The target is a Lin1244/Lin1753-like N-terminal domain-containing protein from Parabacteroides, and the sequence shown may be one domain of it.

Target sequence: MSYKENYQRMIRRNKATGYAIYDCLLKAYRKHAESMDVSGITDRDISRISEMLLVSERWIRHILCKYHLFFVITDQYYPEEEWKDEETEV
Starting binder, a 94-residue minibinder: SKLKSFKKNQSKMEDEENYEEIIEFLEEFLTEEEVEEIEEEIEDFFELVKEDEEDYEDDDDDDDDDDGYFTDKDKLDFMLVLGFLTLSEIEERQ

Here is the predicted structure of the unmutated complex.
């Protein structure tokens, strides 16, 4: 299944909450890249997003693990591909 | 903080199905231009994701496909989420 199809499936099942989680995960990853930190998304990032969105860490891990949108290296999550709507993201 | 105020009032807005009430709520926290950008993004997003389901149905009007449809309520929920994320980004820059 393509990355786009996986993203659409995640959105269909999780609706606005899934969108918010995914957006925050990508922002966390981008901040690591901007700071010359080569790390992926960490458990600390997951806890921070959980507190910000008031969503369980279990839900965030569901988004990370169930839709093939991220892969794992050494306990950290990396996006398979940044999903963009062709330049309409904010 | 504005973000906590937004989240507190967001639960009241989740019962709201009136589009104009949602717009008025968003404008308490965001500029009119920011809200218009959210409306455009949501419109484009749902056109992309829902294009097959918004086609003229060849089925009954009561066809209830759980797997891919978005209701008017879902649209309003997305507006609230985009408002929250936009406000969060603005406050982070301050």
């Amino acid at each position: 299944m393509s990355y786009k199809e996986n993203y659409q499936r995640m959105i269909r099942r999780n609706k606005a909450t899934g969108y918010a989680i995914y957006d925050c995960l990508l922002k966390a990853y981008r901040k690591h890249a901007e700071s010359m930190d080569v790390s992926g998304i960490t458990d600390r990032d997951i806890s921070r997003i959980s507190e910000m969105l008031l969503v369980s860490e279990r839900w965030i891990r569901h988004i990370l693990c169930k839709y093939h949108l991220f892969f794992v290296i050494t306990d950290q999550y990396y996006p398979e591909e940044e999903w963009k709507d062709e330049e309409t993201e904010v | 903080s504005k973000l906590k105020s937004f989240k507190k009032n967001q639960s009241k807005m989740e019962d709201e199905e009136n589009y104009e009430e949602i717009i008025e709520f968003l404008e308490e926290f965001l500029t009119e231009e920011e809200v218009e950008e959210i409306e455009e993004e949501i419109e484009d997003f749902f056109e992309l994701v829902k294009e097959d389901e918004e086609d003229y149905e060849d089925d009954d009007d009561d066809d209830d496909d759980d797997d891919g449809y978005f209701t008017d309520k879902d649209k309003l929920d997305f507006m609230l989420v985009l408002g929250f994320l936009t406000l969060s980004e603005i406050e982070e820059r301050q």

Every structure and every verdict on binding below is computed, resting on a model's own estimate of the interface and not on any measurement.

The first variant carries two mutations in the starting design, Phe45→Asn and Leu82→Tyr. Together they are predicted to be strongly deleterious, and the incumbent stays as it is. In the incumbent, Phe45 on helix 3 packs against target Ile11, and Leu82 on helix 4 against target Tyr19. The variant has no reliable modelled pose, so its new contacts cannot be read. Polar Asn probably suits the greasy surface of Ile11 poorly, but the two mutations are not separated.

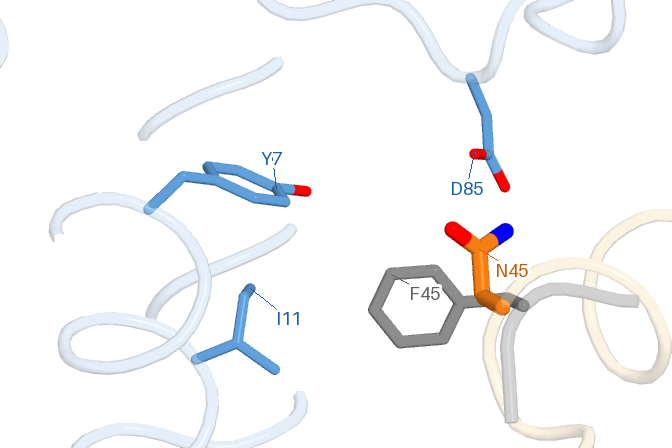
Phe45→Asn, with the old side chain in gray, the new one in orange and target residues Tyr7, Ile11 and Asp85 in blue; the variant is laid onto the earlier design's pose. Throughout, dashed lines are the polar contacts of just the one model drawn; a bond that most other predictions lack is treated as absent in the text.

Phe45→Thr, Phe78→Lys and Leu85→Ile are made together on the same incumbent. Predicted affinity is far lower, and none is kept. Phe78, on helix 4, packs on target Lys15, Ala16 and Tyr19; Leu85, further along that helix, packs on Tyr19, Ala20 and Asp23. Again the model settles on no dependable pose. A plausible contributor is Lys78, which would place a positive charge near Lys15, though any of the three could matter.

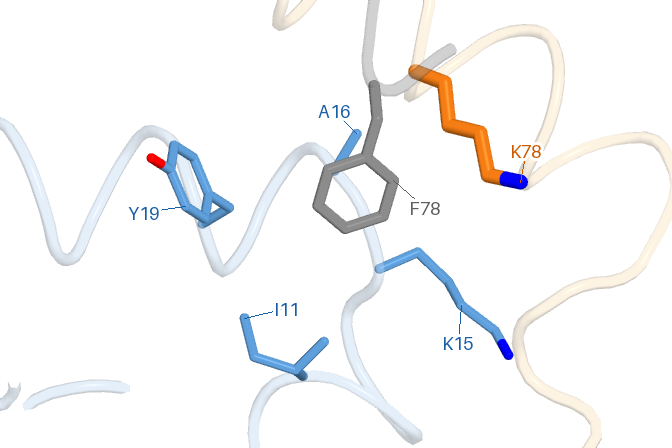
Phe78→Lys, near target residues Ile11, Lys15, Ala16 and Tyr19, with the variant laid onto the earlier design's pose.

The next variant pairs Lys7→Gln on helix 1 with Leu48→Phe on helix 3. It is predicted to boost binding, and both mutations are carried forward. The side chain at 7 keeps a hydrogen bond to the target's backbone, moving from Leu53 to Met52, and still packs on Leu54. Leu48 makes only slight contact with the target, whereas Phe48 packs on Lys4, Tyr7, Gln8 and Trp83, and its backbone hydrogen-bonds to Gln8. Binder Glu51 also gains a salt bridge with Lys4. The larger aromatic surface likely helps, but the gain belongs to the pair.

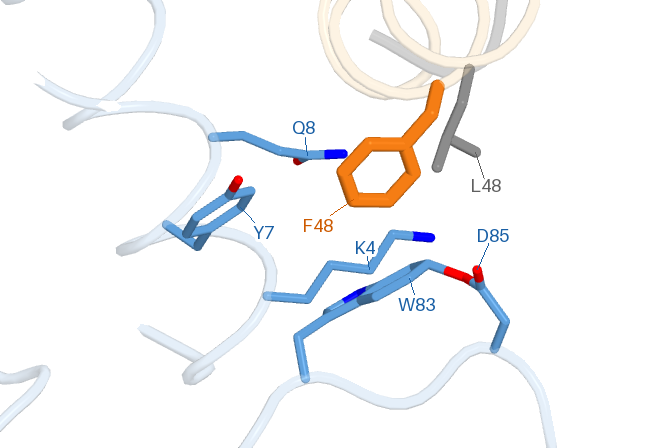
Leu48→Phe, with target residues Lys4, Tyr7, Gln8, Trp83 and Asp85.

Phe45→Ile is tested alone. Predicted affinity is higher, and the mutation joins the incumbent. Phe45 now packs on target Tyr7, Ile11 and Tyr19; Ile45 keeps only Tyr19. Elsewhere, binder Glu41 gains a hydrogen bond to Tyr19 and Val49 packs on Arg12, while Phe70 gives up its own packing on Arg12. A smaller side chain that is still nonpolar may let the neighboring residues settle better against the target.

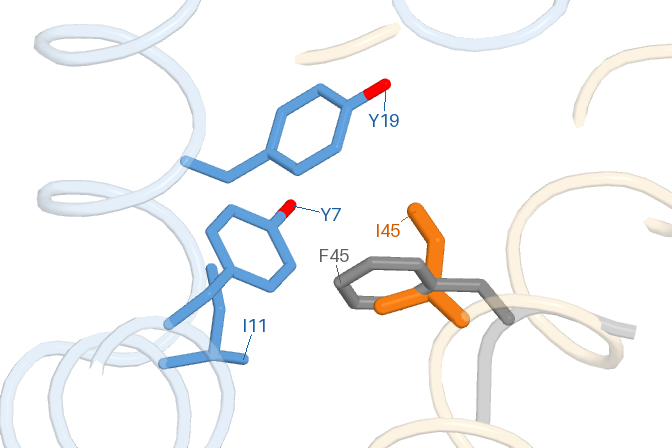
Phe45→Ile, with target residues Tyr7, Ile11 and Tyr19.

Glu41→Leu, Tyr69→Asp and Phe78→Leu come as a set. The set is predicted to be neutral, so the incumbent stands. On helix 3, Leu41 loses the hydrogen bond to target Tyr19 and merely grazes it. In the loop before helix 4, Asp69 makes a backbone hydrogen bond to Lys15, which Tyr69 only brushed. Leu78 gives up Lys15 but still packs on Ala16 and Tyr19. Small losses and a small gain may offset one another.

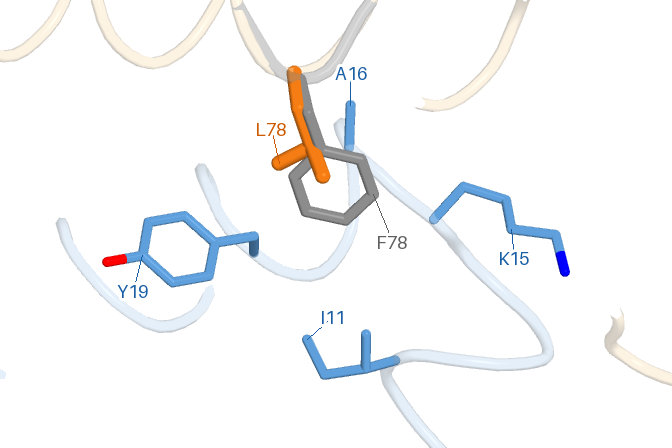
Phe78→Leu, with target residues Ile11, Lys15, Ala16 and Tyr19.

Phe48→Leu, Glu57→Ile and Asp67→Pro are combined next. Predicted affinity is essentially unchanged, and none is adopted. Leu48 keeps the backbone hydrogen bond to target Gln8 and packs on Tyr7 and Trp83, but loses Lys4. Ile57, in a loop, drops the packing of Glu57 on Met1; position 67, also in a loop, has no steady target contact either way. Leu is nonpolar like Phe, which may be why much of this patch survives.

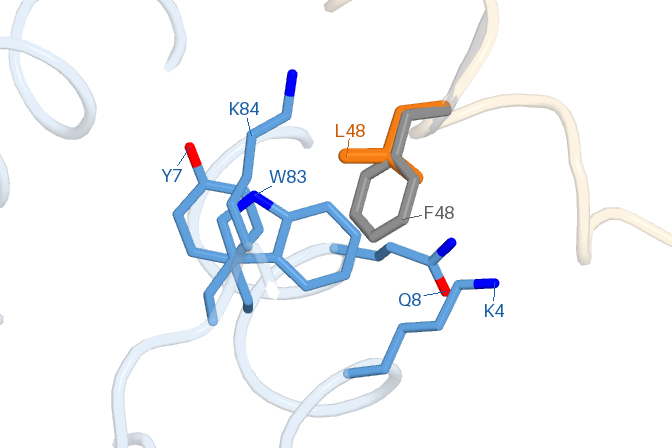
Phe48→Leu, with target residues Lys4, Tyr7, Gln8, Trp83 and Lys84.

Glu53→Arg reverses a charge in the loop after helix 3. It is predicted to be neutral, and Glu53 remains. Neither side chain holds a steady contact with the target, so even a full change of charge probably has little to act on.

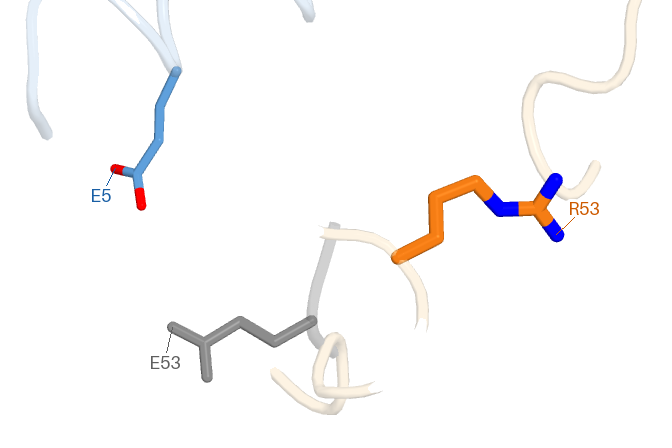
Glu53→Arg, with target residue Glu5.

Glu41→Lys, Gly68→Leu and Phe84→Leu form the next variant. Together they are predicted to be beneficial, and all three are carried forward. Lys41 loses the hydrogen bond to target Tyr19 but lightly touches Tyr19, Glu89 and Val90. Position 68, in a loop, brushes Arg12 before and after. On helix 4, Leu84 only skims Met52 and Leu53, where Phe84 packed. Gln7 no longer packs on Leu54, and binder Asp52 now lies near like-charged Glu5. Lys41 may benefit from the opposite charge of Glu89, but the contacts as a whole do not explain the gain, nor do they show which mutation brings it.

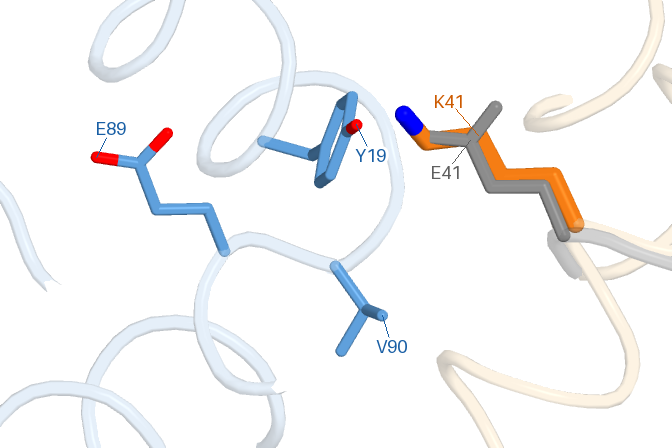
Glu41→Lys, with target residues Tyr19, Glu89 and Val90.

Asp52→Lys changes one acidic loop residue into a basic one. The effect on predicted affinity is negligible, and Asp52 stays. Asp52 forms a salt bridge with target Lys4 but also sits close to Glu5, an unfavorable pairing of like charges. Lys52 has neither contact, while binder Glu53 comes close to Glu5 instead. Losing an attraction and a repulsion together may roughly balance.

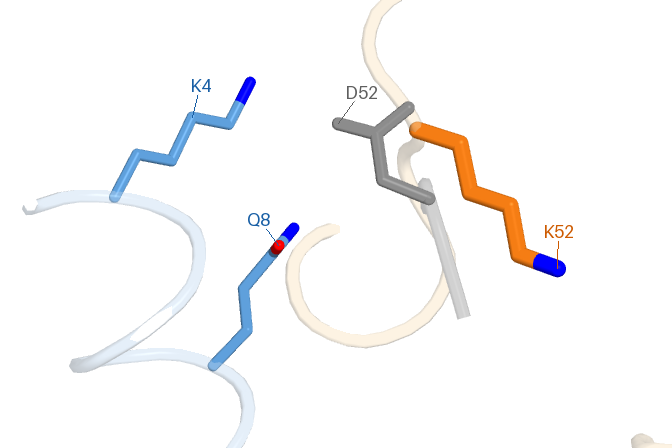
Asp52→Lys, with target residues Lys4 and Gln8.

Phe70→Tyr adds a hydroxyl group to a loop aromatic. The mutation is predicted to be neutral, leaving Phe70 in place. Phe70 packs on target Lys15, and Tyr70 has no steady contact. Binder Glu89 meanwhile forms a salt bridge with Lys27, which may compensate.

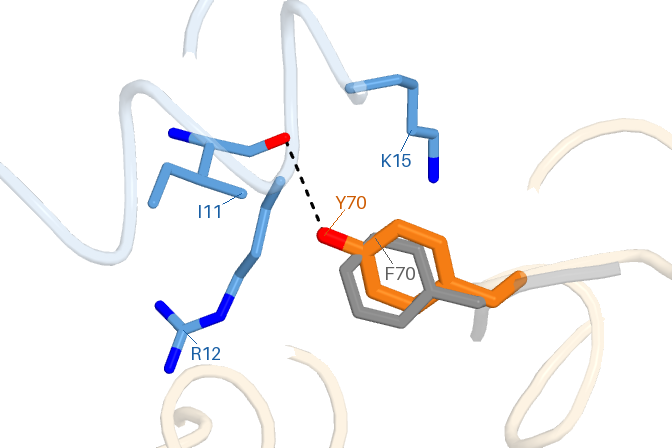
Phe70→Tyr, with target residues Ile11, Arg12 and Lys15.

Asp62→Gln and Phe78→Ile are introduced together. They are predicted to diminish binding severely, and neither is kept. Position 62 lies in a loop without steady target contact in either form. At 78, Phe packs on target Lys15, Ala16 and Tyr19, but Ile only on Ala16. A new salt bridge between binder Glu89 and Lys27 does not rescue the variant. The lost nonpolar contact at Tyr19 is a likely cause, since Leu78, which kept it, appeared in a neutral variant.

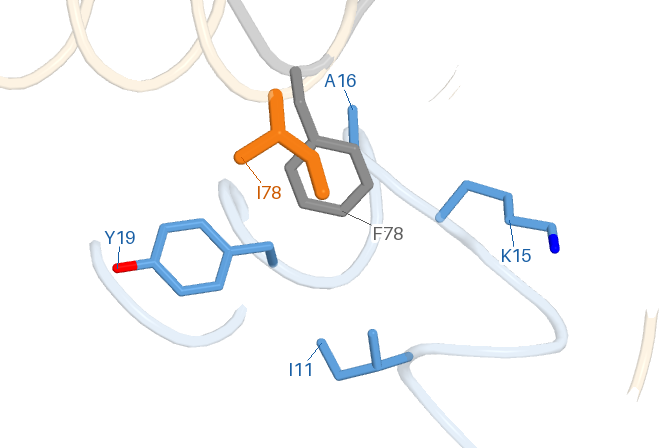
Phe78→Ile, with target residues Ile11, Lys15, Ala16 and Tyr19.

Ile45→Met is paired with Glu53→Gln. Predicted affinity is lower, so Ile45 and Glu53 remain. Met45 still packs on target Tyr19, just as Ile45 does, and Gln53 loses only a faint touch on Arg12. These contacts do not account for the drop, and the two mutations are not separated.

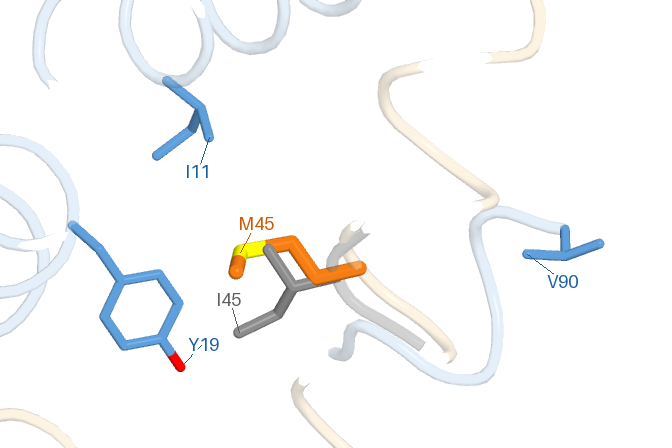
Ile45→Met, with target residues Ile11, Tyr19 and Val90.

Asp67→Ser removes a loop charge. It is predicted to be neutral and is not adopted. Both side chains only graze target Arg12, and binder Asp52 no longer sits close to Glu5. With so slight a contact, the charge at 67 probably counts for little.

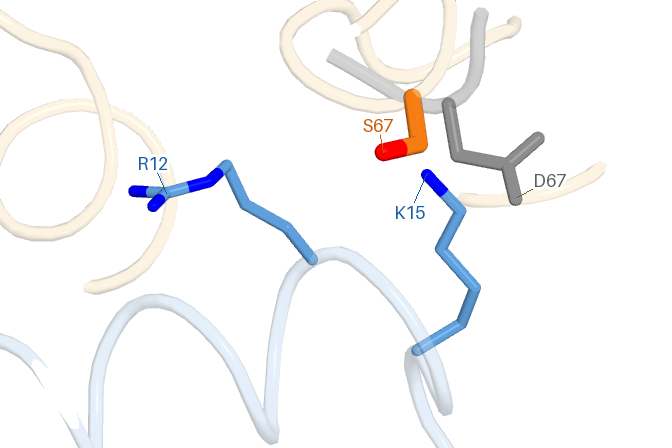
Asp67→Ser, with target residues Arg12 and Lys15.

Asp62→Gln now appears alone. It leaves predicted affinity about where it was, and Asp62 is retained. Neither residue has a steady target contact. Because this mutation is neutral by itself on the same incumbent, the large drop seen when it accompanied Phe78→Ile points to Ile78, or to the combination.

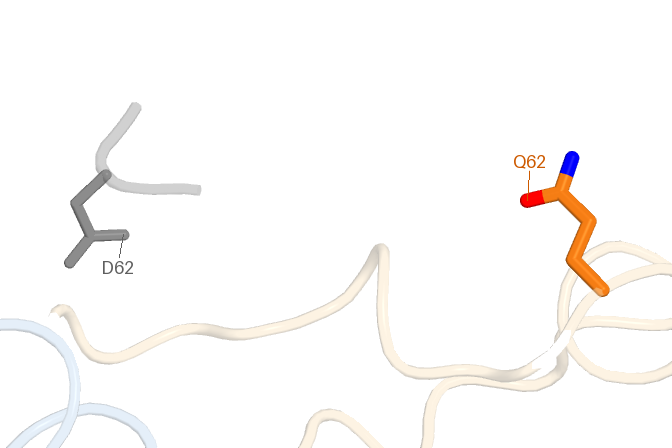
Asp62→Gln, with the old binder laid onto the new pose; no target residue is close enough to be drawn.

Phe70→Met, Asp74→Gln and Leu85→Val are made together. The set is predicted to be markedly deleterious, and the incumbent holds. Met70 loses the packing on target Lys15, while Gln74, on helix 4, keeps its own. Val85 only skims Ala20, Asp23 and nearby residues, where Leu85 packs on Tyr19, Ala20 and Asp23. Binder Ser88 gains packing on Met52, and Glu89 a salt bridge with Lys27. Val is smaller than Leu and may fill this site poorly, though the blame cannot be assigned to it alone.

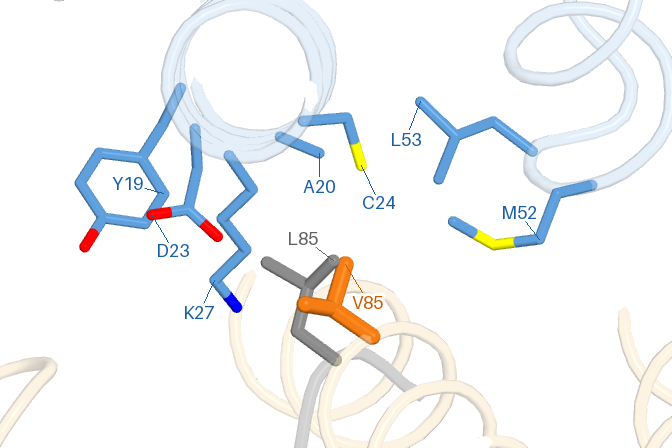
Leu85→Val, with target residues Tyr19, Ala20, Asp23, Cys24, Lys27, Met52 and Leu53.

Glu53→Tyr, Asp63→Gln and Phe78→Arg make up another variant. Predicted affinity falls steeply, and nothing is carried forward. Glu53 barely meets target Arg12 and Asp63 has no steady contact, but Phe78 packs on Lys15, Ala16 and Tyr19. The variant yields no trustworthy pose. Arg78 would bring a positive charge toward Lys15, a plausible but unisolated reason.

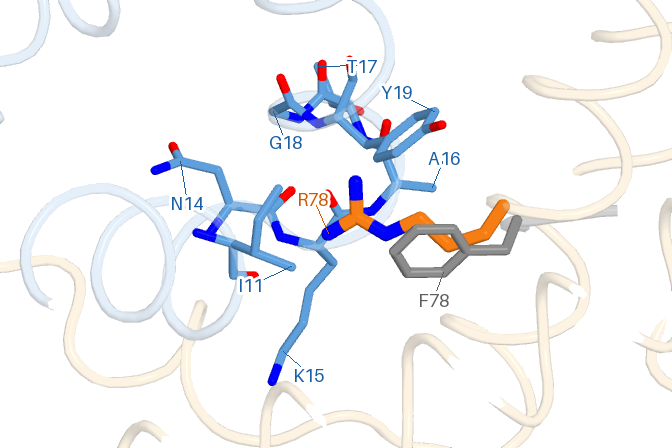
Phe78→Arg, with target residues Ile11, Asn14, Lys15, Ala16, Thr17, Gly18 and Tyr19; the variant is laid onto the earlier design's pose.

Ile45→Val, Val49→Trp and Leu85→Gln are combined. They are predicted to be highly deleterious, and all three are set aside. Val45 loses target Tyr19. Trp49 packs on Gln8, Ile11 and Arg12 but lacks Val49's backbone hydrogen bond to Arg12. Gln85 hydrogen-bonds to Asp23 and packs on Asp23 and Cys24, giving up Tyr19 and Ala20. The whole pose shifts, and the salt bridge from Glu51 to Lys4 disappears. Polar Gln probably replaces Leu poorly here, but the shift blurs each mutation's share.

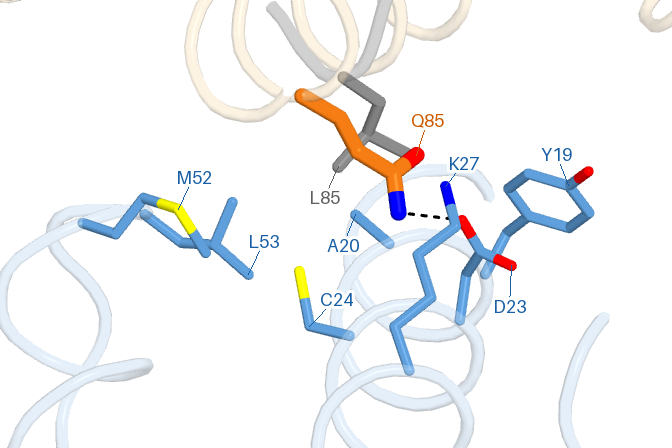
Leu85→Gln, with target residues Tyr19, Ala20, Asp23, Cys24, Lys27, Met52 and Leu53.

Tyr56→Pro and Leu68→Asn alter two loop positions. The pair is predicted to be neutral, and the incumbent is unchanged. Position 56 has no steady target contact in either form, and Asn68 loses only Leu68's faint touch on Arg12. Little at the interface depends on either side chain, which fits the result.

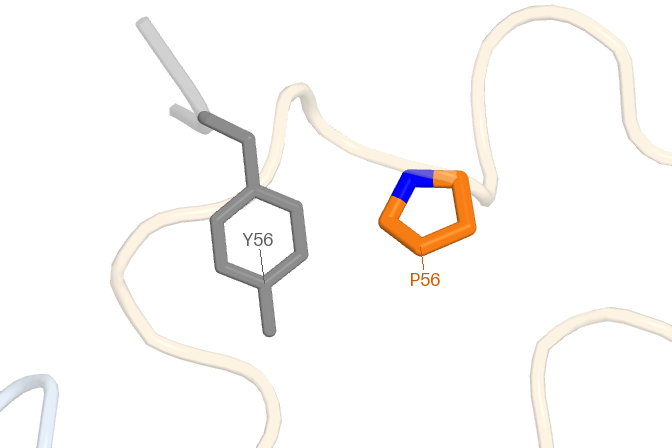
Tyr56→Pro, with the old binder laid onto the new pose; no target residue is close enough to be drawn.

The best design overall is therefore the incumbent carrying Lys7→Gln, Glu41→Lys, Phe45→Ile, Leu48→Phe, Gly68→Leu and Phe84→Leu. Its predicted affinity is far higher than that of the starting design.

Best binder: SKLKSFQKNQSKMEDEENYEEIIEFLEEFLTEEEVEEIEEKIEDIFEFVKEDEEDYEDDDDDDDDDDLYFTDKDKLDFMLVLGLLTLSEIEERQ

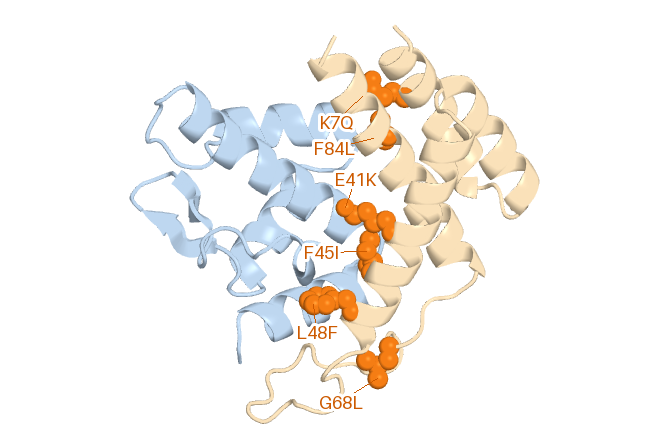
The whole final complex, with the target in pale blue, the binder in pale orange and the side chains that differ from the start as orange spheres.

For this target, the predictions favor a nonpolar face on helices 3 and 4 of the binder, set against target Tyr7, Ile11, Ala16, Tyr19 and Ala20. Position 45 wants Ile, the one replacement there shown to help by itself; variants with Asn, Thr, Met or Val all fare worse, though always in company. Position 48 suits a large nonpolar side chain: Phe arrives in a better pair, and Leu in a neutral set. Position 78 calls for Phe, with Leu perhaps tolerated. Ile there is best avoided, and so, with less certainty, are Lys and Arg near Lys15. Leu85 is best kept, since Ile, Val and Gln each appear in much weaker variants, never alone.

Charge plays a supporting part. Acidic side chains can pair with the target's lysines, as Glu51 does with Lys4 and Glu92 with Lys31, but Asp52 proves replaceable, perhaps because Glu5 lies close by. Loop positions 62 and 67 tolerate the single changes tried, and 56 and 68 tolerate theirs as a pair, so they offer little leverage. The predictions favor protecting the nonpolar core first and adjusting charge around it afterwards.